Designing an antibody Fv against 5-carboxymethyl-2-hydroxymuconate isomerase

We start with an antibody Fv whose heavy chain (HC) and light chain (LC) sit over a stretch near the N-terminus of a bacterial enzyme, 5-carboxymethyl-2-hydroxymuconate isomerase. Every structure here is modelled, and every verdict on binding is a prediction drawn from those models, not a measurement.

The target: MPHCVIECPAELAQAPQIMPLMQAVHQAAVASGLFETPDIKVRVLPSAHYLVGGQPDAFVHVTTHILAGRSEQQKKQLADAVARAACAQLPQVAMITSEVRDIQREAYSNRRQAMAG

The starting design: VH: EVKLVESGGGLVKPGGSLKLSCTASGITSRYGAMSWVRQIPEKRLEWVASIVLGFILLYPDSVKGRFTISRDNVRNILYLQMSSLRSEDTALYYCARGLSLDYWGQGTLVTVSS VL: DIVMTQAAFSNPVTLGTSASISCRSTKSVVNFFGETELYWYLQKPGQSPQLLIYQLSNRASGVPDRFSSSGSGTDFTLRISRVEAEDVGVYYCAQSVDYLWTFGGGTKLEIK

Modelled complex:
């Protein structure tokens, strides 16, 4: 179920480094053991305009959306693993952050649920 | 005021190497895009290298593997290391700033001749 | 590679009248955000190129409003109203889709 959304400068989104970054984030989610591999979705959301510390500097922020129910320790470990994977791919980028957000089960749907009625 | 000054051009034999420099003064950012563009006199412009965000290096196929762009962030100097030079690399080499190439230097001449 | 094509010379124009310079690309120059990555530069005799227009229609700082640019995915036009003697030079179009620049061959503006 996880949606790993990578936010970064548009310049990086179109650079050769983006595909290895996406694969590293995917692999970090695989290695967590929290998900079935086919359910892991990774995508890039490029920013055309951005400031870091008031300058047009590079950044990467990954938000991993998961269904609620994991422990705080599991979420922290996942956030850390994703951040480490991004840091390894982009040693020149100082501003790398990662977070995990719960999706409310009561406000979530998918193809299976929609087709059941 | 942004000023870009290229240097390091000269005469070199085919197969040789040369390193160009571009000093940037005025308001600059170490993460801003910088590029090298060359021009054969009275002929078309040809882009040859860019550095974006300080670490994304881009080249056309015509120079890939032979040219390397780099930047000294402390001294604010842009470099173009050229190797395996060919006669068709003879040109006036400009450095230019930004994603729009909004400032250009005066150029430094590279002549590749036996 | 995206090839940018320009005629080598414009039709000669009289000072104070309008000139048009055409540019054609072999592929669309529209980026992922829907922005047209088309640029115009002027190179006056003995000088470096200077930016006139960025991203299809935006005038660079200090460029008079008598310069305008329009077009679509592969066909573009730079228009100069009220041509002045200082407008003499070679006009280049360029594209930067995926940050991979290619330049047209340049069009020399002629004044009769």
């Amino acid at each position: 179920m996880p949606h790993c959304v990578i936010e970064c400068p548009a310049e990086l989104a179109q650079a050769p480094q983006i595909m290895p970054l996406m694969q590293a984030v995917h692999q970090a989610a695989v290695a967590s053991g929290l998900f079935e591999t086919p359910d892991i979705k990774v995508r890039v959301l490029p920013s055309a305009h951005y400031l870091v510390g008031g300058q047009p500097d590079a950044f990467v922020h990954v938000t991993t959306h998961i269904l609620a129910g994991r422990s705080e320790q599991q979420k922290k470990q996942l956030a850390d693993a994703v951040a480490r994977a991004a840091c390894a791919q982009l040693p020149q980028v100082a501003m790398i952050t990662s977070e995990v957000r719960d999706i409310q089960r009561e406000a979530y749907s998918n193809r299976r649920q929609a087709m059941a009625g | 005021e942004v000023k870009l000054v290229e240097s390091g051009g000269g005469l070199v034999k085919p197969g040789g190497s040369l390193k160009l420099s571009c000093t940037a003064s005025g308001i600059t950012s170490r993460y801003g895009a910088m590029s090298w563009v060359r021009q054969i006199p009275e002929k078309r412009l040809e882009w040859v290298a860019s550095i974006v965000l300080g670490f994304i290096l881009l080249y056309p196929d015509s120079v890939k593997g032979r040219f390397t762009i780099s930047r000294d962030n402390v001294r604010n100097i842009l470099y173009l290391q050229m190797s395996s030079l060919r006669s068709e690399d003879t040109a006036l080499y400009y450095c230019a700033r930004g994603l729009s190439l909004d400032y250009w230097g005066q150029g430094t001449l590279v002549t590749v001749s036996s | 590679d995206i090839v940018m094509t320009q005629a080598a010379f414009s039709n000669p124009v009289t000072l104070g009248t309008s000139a048009s310079i055409s540019c054609r690309s072999t592929k669309s120059v529209v980026n992922f955000f829907g922005e047209t990555e088309l640029y115009w530069y002027l190179q006056k005799p003995g000088q470096s190129p200077q930016l006139l227009i960025y991203q299809l229609s935006n005038r660079a700082s200090g460029v008079p409003d008598r310069f305008s640019s329009s077009g679509s995915g592969t066909d573009f036009t730079l228009r100069i109203s009220r041509v002045e003697a200082e407008d003499v030079g070679v006009y280049y179009c360029a594209q930067s889709v995926d940050y991979l620049w290619t330049f047209g061959g340049g069009t020399k503006l002629e004044i009769k």

Numbering runs sequentially along each chain, with no antibody scheme. Binder residues carry HC or LC, and all others are the target's.

CDR-H2 supplies much of the initial contact. HC V52 meets target E11, HC L53 lies against P9 and A58, HC F55 covers L12, Q92 and V93, and HC I56 touches E11, L12 and A15. From CDR-H1, HC Y31 rests on D57. Across the site, LC F32 and LC F33 of CDR-L1 gather around P46, while LC Y99 of CDR-L3 meets E11 and Q14. This design is our first running best.

The first variant combines HC F55Y with LC D98T and Y99K. Set against the running best, its predicted binding is far inferior. The model cannot place it reliably, so we have no new contacts to read. A hydroxyl may be unwelcome beside target L12 and V93, or lysine may poorly replace the ring that lay against E11 and Q14.

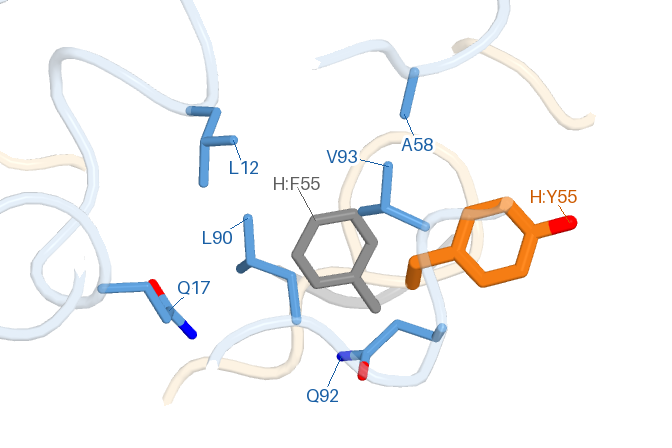
HC F55Y, with the old side chain in gray, the new one in orange, and target residues including L12, Q92 and V93 in blue. Throughout, dashed lines are the polar contacts of just the one model drawn; the discussion ignores those that don't recur across predictions.

Introduced into the running best, HC L53N, F55Y and I56V with LC F32Y produce a large predicted loss in binding. Again no trustworthy pose emerges. Three hydrophobic CDR-H2 residues become smaller or more polar together, which plausibly weakens their hold around target P9, L12 and V93.

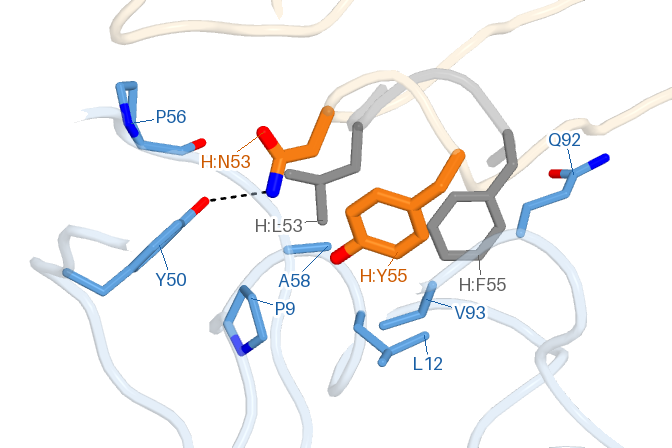
HC F55Y and L53N near target P9, L12, A58, Q92 and V93.

Now take HC Y31F with LC F33Y, D98W and Y99L. In silico, predicted affinity improves over the running best, and the pose shifts. LC Y33 hydrogen-bonds to the backbone of target A13 and lies against V44. Where aspartate only grazed Q14, LC W98 spreads over A15, P16, I18 and M19, a nonpolar surface well suited to an indole. LC L99 meets Q14 and A15, HC F31 adds P56, and HC R30 gains a salt bridge to D57. We cannot divide the credit, and all four mutations carry forward.

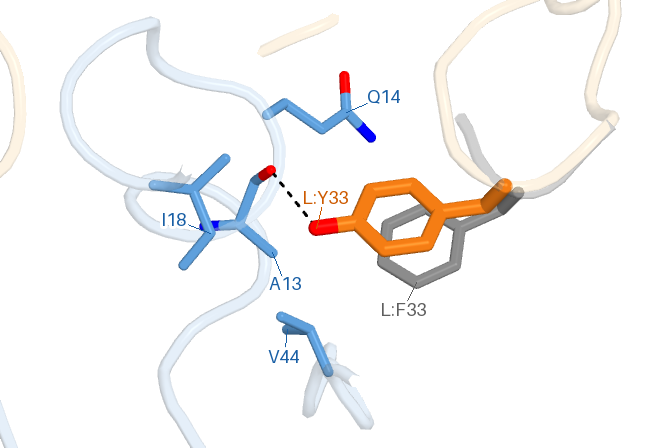
LC F33Y near target A13, Q14, I18 and V44, with the old binder laid onto the new pose.

Were the binder to take on HC F31Y and L99S with LC Y33G, we would expect a large loss of binding. HC Y31 gains a hydrogen bond to target D57. But serine gives up the hold that HC L99, in CDR-H3, had on A10 and E11, and glycine loses everything LC Y33 did. One new bond apparently cannot pay for two emptied positions.

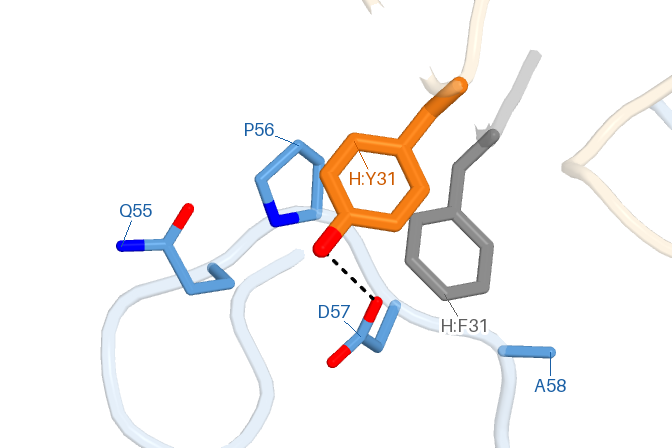
HC F31Y beside target Q55, P56, D57 and A58.

For HC F31Y with LC E35I and W98D, computed binding is worse than that of the running best. The tyrosine again bonds to target D57, but the HC R30 salt bridge disappears. LC I35 makes no lasting contact, and LC D98 merely skims the surface tryptophan covered, probably a poor place for a charge.

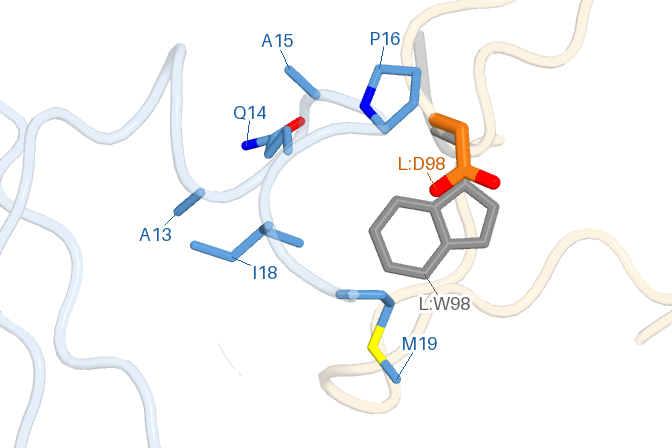
LC W98D at target Q14, A15, P16, I18 and M19.

Next we set LC F32M, E37Q and S96G against the running best, and predicted binding is superior. The flexible methionine reaches target M19 as well as M22. LC Q37 still only brushes Q14, and LC G96 stays out of contact. Elsewhere, LC N31 and LC E35 gain hydrogen bonds to Q14, and HC L99 touches it too, so some benefit may be indirect. All three mutations join the running best.

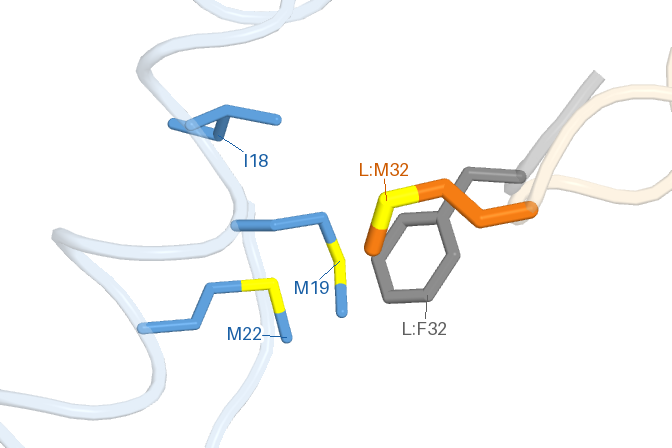
LC F32M beside target I18, M19 and M22.

Putting in HC L99E with LC Y33H and W98V produces a steep drop in computed binding. The glutamate sits close to target E11, where like charges should repel. LC H33 touches A10 but loses the A13 bond, and LC V98 falls short of the patch around P16. The HC R30 salt bridge goes too.

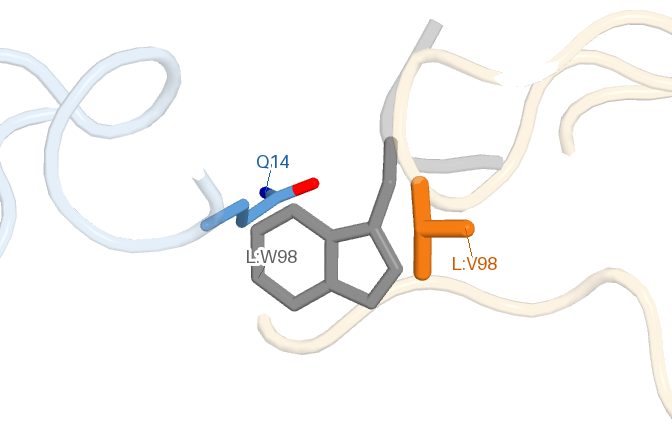
LC W98V near target Q14, with the old binder laid onto the new pose.

LC M32F, W98D and L99Y restore three starting residues. Modelled affinity declines sharply relative to the running best. LC F32 adds target I18, and LC Y99 bonds to the E11 backbone, yet LC D98 holds only P16, and HC L99 loses A10. The gains appear not to offset uncovering a nonpolar patch and placing a charge beside it.

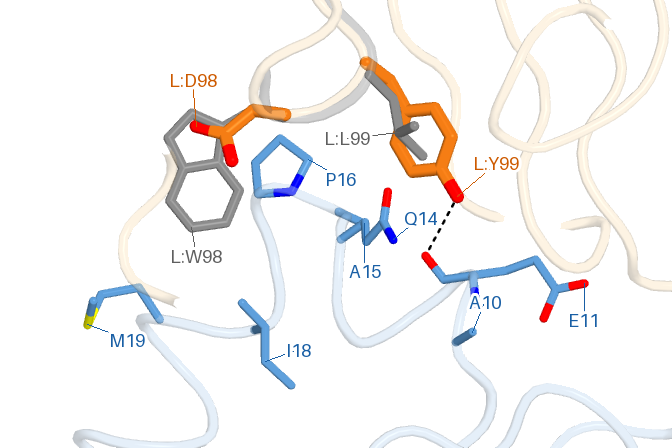
LC W98D and L99Y along target E11, Q14, A15, P16, I18 and M19.

If the binder took on HC F55N, I56T and L58N with LC M32L, the predicted result would be a large loss of binding. HC F55 has been covering target L90, Q92 and V93, whereas asparagine just grazes Q92. HC T56 and HC N58 keep their contacts with Q17 and P16, but LC L32 loses M22. As in the second variant, a more polar CDR-H2 seems a poor match.

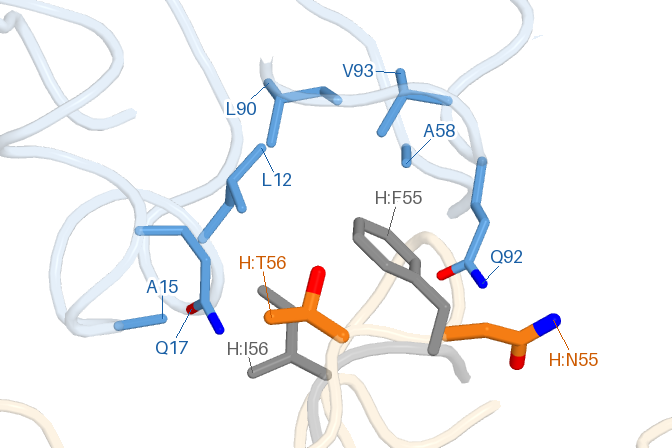
HC F55N and I56T near target L12, Q17, L90, Q92 and V93.

With HC A33N and L53M plus LC Y33F, binding is expected to be worse than the running best's. HC N33, like alanine, hardly reaches target E11, and HC M53 lets go of L12. LC F33 keeps A13 and V44 and adds P46, but without a hydroxyl it loses the backbone bond. Either that bond or leucine's branched shape could matter here.

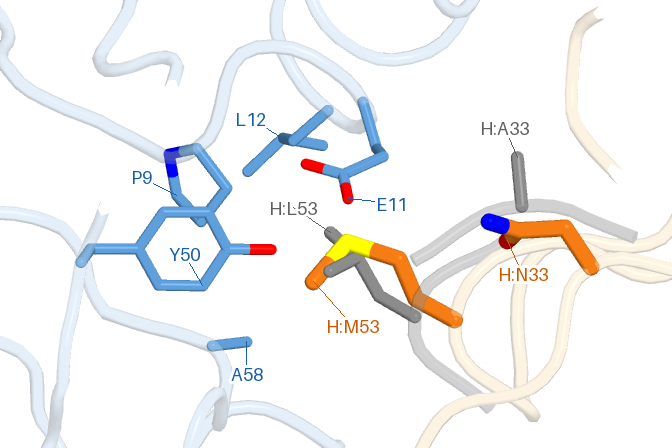
HC L53M and A33N near target P9, E11, L12 and A58.

We compare HC S29L, LC E35N and LC W98G with the running best, and predicted binding is about the same. Glycine surrenders most of tryptophan's contact, both hydrogen bonds to target Q14 vanish, and HC L29 finds no steady partner. HC F31 gains contact along Q55 to D57, which may compensate, but the contacts do not fully explain the tie. Tryptophan is evidently not indispensable. We keep the running best.

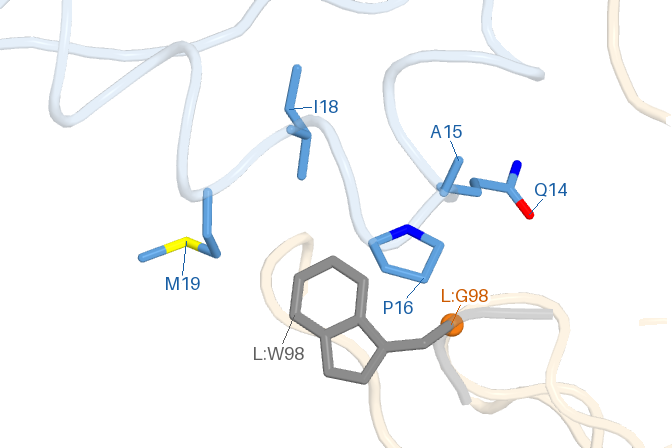
LC W98G at target Q14, A15, P16, I18 and M19.

Introducing HC T28S with LC V97I and L100M produces a predicted gain in binding. None of these positions holds the target steadily, before or after. HC F31 picks up target P56 and LC Y33 adds P46, while the Q14 hydrogen bonds and the contact between LC M32 and M19 are lost. Perhaps the loops settle differently, but the contacts offer no clear cause. All three mutations carry forward.

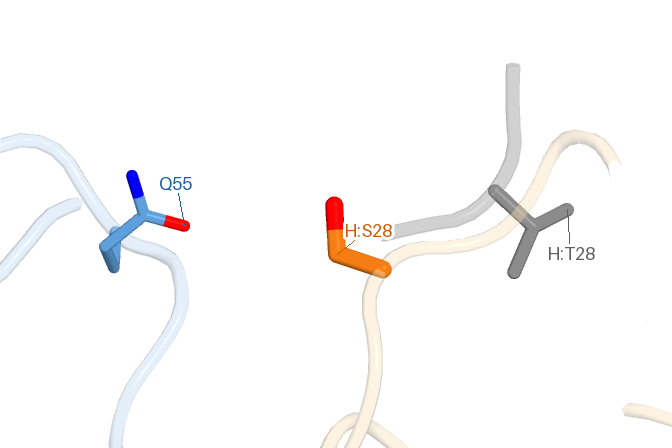
HC T28S near target Q55, with the old binder laid onto the new pose.

For HC F31Y with LC Y33L and Q37E, computed affinity falls below the running best. HC Y31 trades target Q55 for its D57 bond, and LC E37 remains marginal. LC L33 loses the A13 bond and only skims V44 and P46, suggesting that hydrophobicity without tyrosine's reach is not enough.

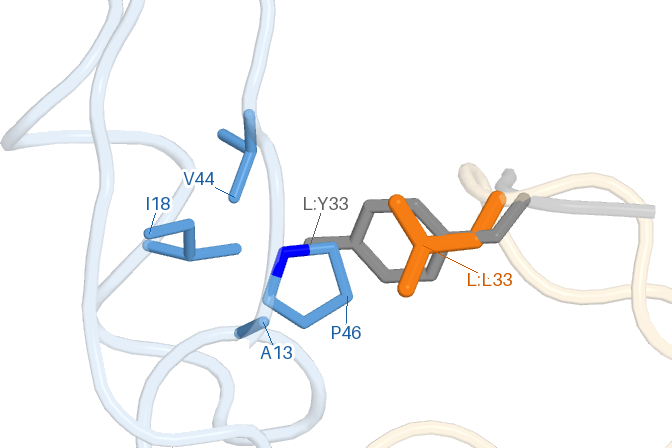
LC Y33L near target A13, I18, V44 and P46.

Were we to adopt HC R30K with LC W98S and L99N, the model predicts a loss of binding. Lysine keeps the charge but not the salt bridge to target D57, perhaps lacking arginine's reach. LC S98 retains only P16, and LC N99 has just a slight touch on Q14, so two loops loosen at once.

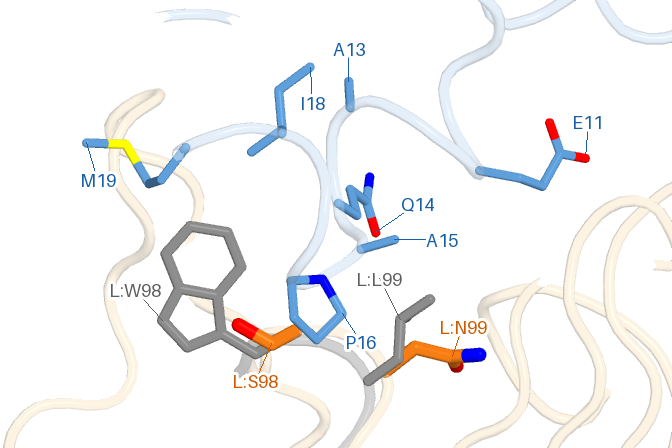
LC W98S and L99N along target Q14, A15, P16, I18 and M19.

The variant with LC M32F, Y33L and W98D is predicted to bind worse than the running best. LC F32 broadens its contact to include target M19 and V44. However, LC L33 again lacks the A13 bond and LC D98 is left with P16, losses that seem to outweigh the extra packing.

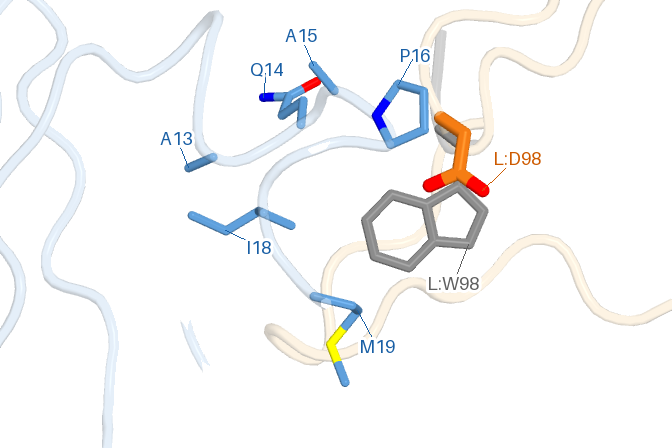
LC W98D beside target Q14, A15, P16, I18 and M19.

Set HC R30G and L53G with LC Y33K against the running best, and predicted binding is far inferior. There is no reliable pose to inspect. The mutations remove the salt-bridge partner of target D57, the leucine among P9, E11, L12 and A58, and the tyrosine at A13, probably too many anchors to lose together.

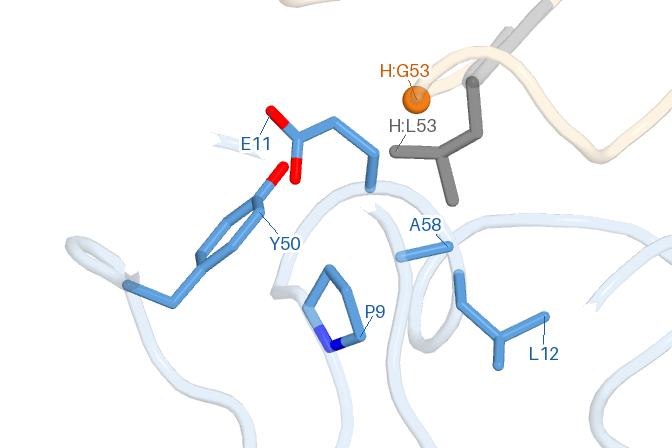
HC L53G among target P9, E11, L12, Y50 and A58.

Bringing in HC F31K and L58V with LC Q55S and L99Y produces a large loss in modelled binding. HC K31 only brushes target P56, with no salt bridge to nearby D57. HC V58 no longer reaches P16, and LC S55 loses a faint contact with Q14. LC Y99 again bonds to the E11 backbone, apparently too little to replace the lost packing.

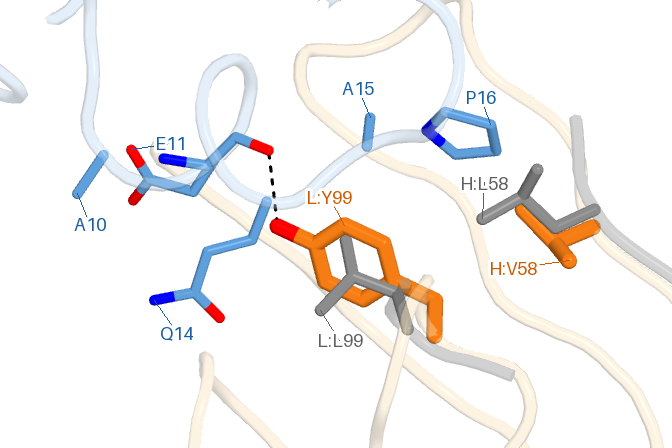
LC L99Y and HC L58V near target E11, Q14, A15 and P16.

The best design overall is therefore the twelfth variant, carrying HC T28S and Y31F with LC F32M, F33Y, E37Q, S96G, V97I, D98W, Y99L and L100M. Its interface is modelled with confidence, and it is predicted to bind far better than the start.

The final design: VH: EVKLVESGGGLVKPGGSLKLSCTASGISSRFGAMSWVRQIPEKRLEWVASIVLGFILLYPDSVKGRFTISRDNVRNILYLQMSSLRSEDTALYYCARGLSLDYWGQGTLVTVSS VL: DIVMTQAAFSNPVTLGTSASISCRSTKSVVNMYGETQLYWYLQKPGQSPQLLIYQLSNRASGVPDRFSSSGSGTDFTLRISRVEAEDVGVYYCAQGIWLMWTFGGGTKLEIK

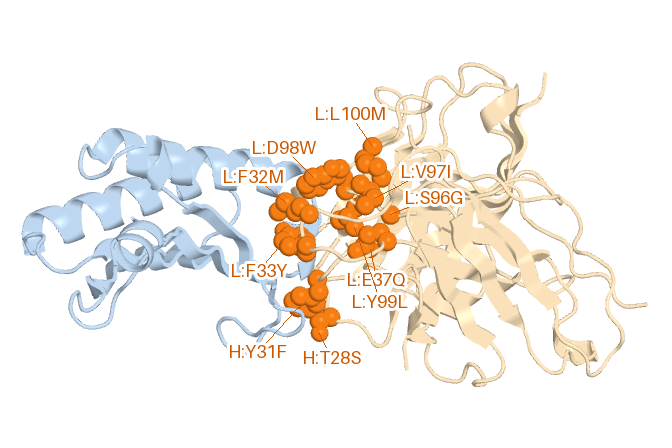
The whole final complex, with the target in pale blue, the binder in pale orange, and side chains that differ from the start as orange spheres.

So what does this target want? Mutations always came in groups, so each preference is an inference. The predictions favor broad hydrophobic coverage with a couple of well-placed polar anchors. In CDR-H2, that means HC L53 against target P9 and L12, HC F55 over L90 and V93, and nonpolar HC V52, I56 and L58 alongside. HC L99 suits A10 and E11, and HC F31 suits Q55 to D57. The anchors are HC R30, paired with D57, and LC Y33, which bonds to the A13 backbone while covering V44 and P46.

The predictions also favor methionine at LC 32, near target M22, and leucine at LC 99, against Q14 and A15. Tryptophan at LC 98 covers the patch from A15 to M19, although glycine is tolerated in one combination. The predictions disfavor aspartate there, an acid facing E11, a smaller or more polar CDR-H2, and any tested replacement of LC Y33. In these models, extra hydrogen bonds from tyrosine at HC 31 or LC 99 never rescue a variant that gives up packing elsewhere.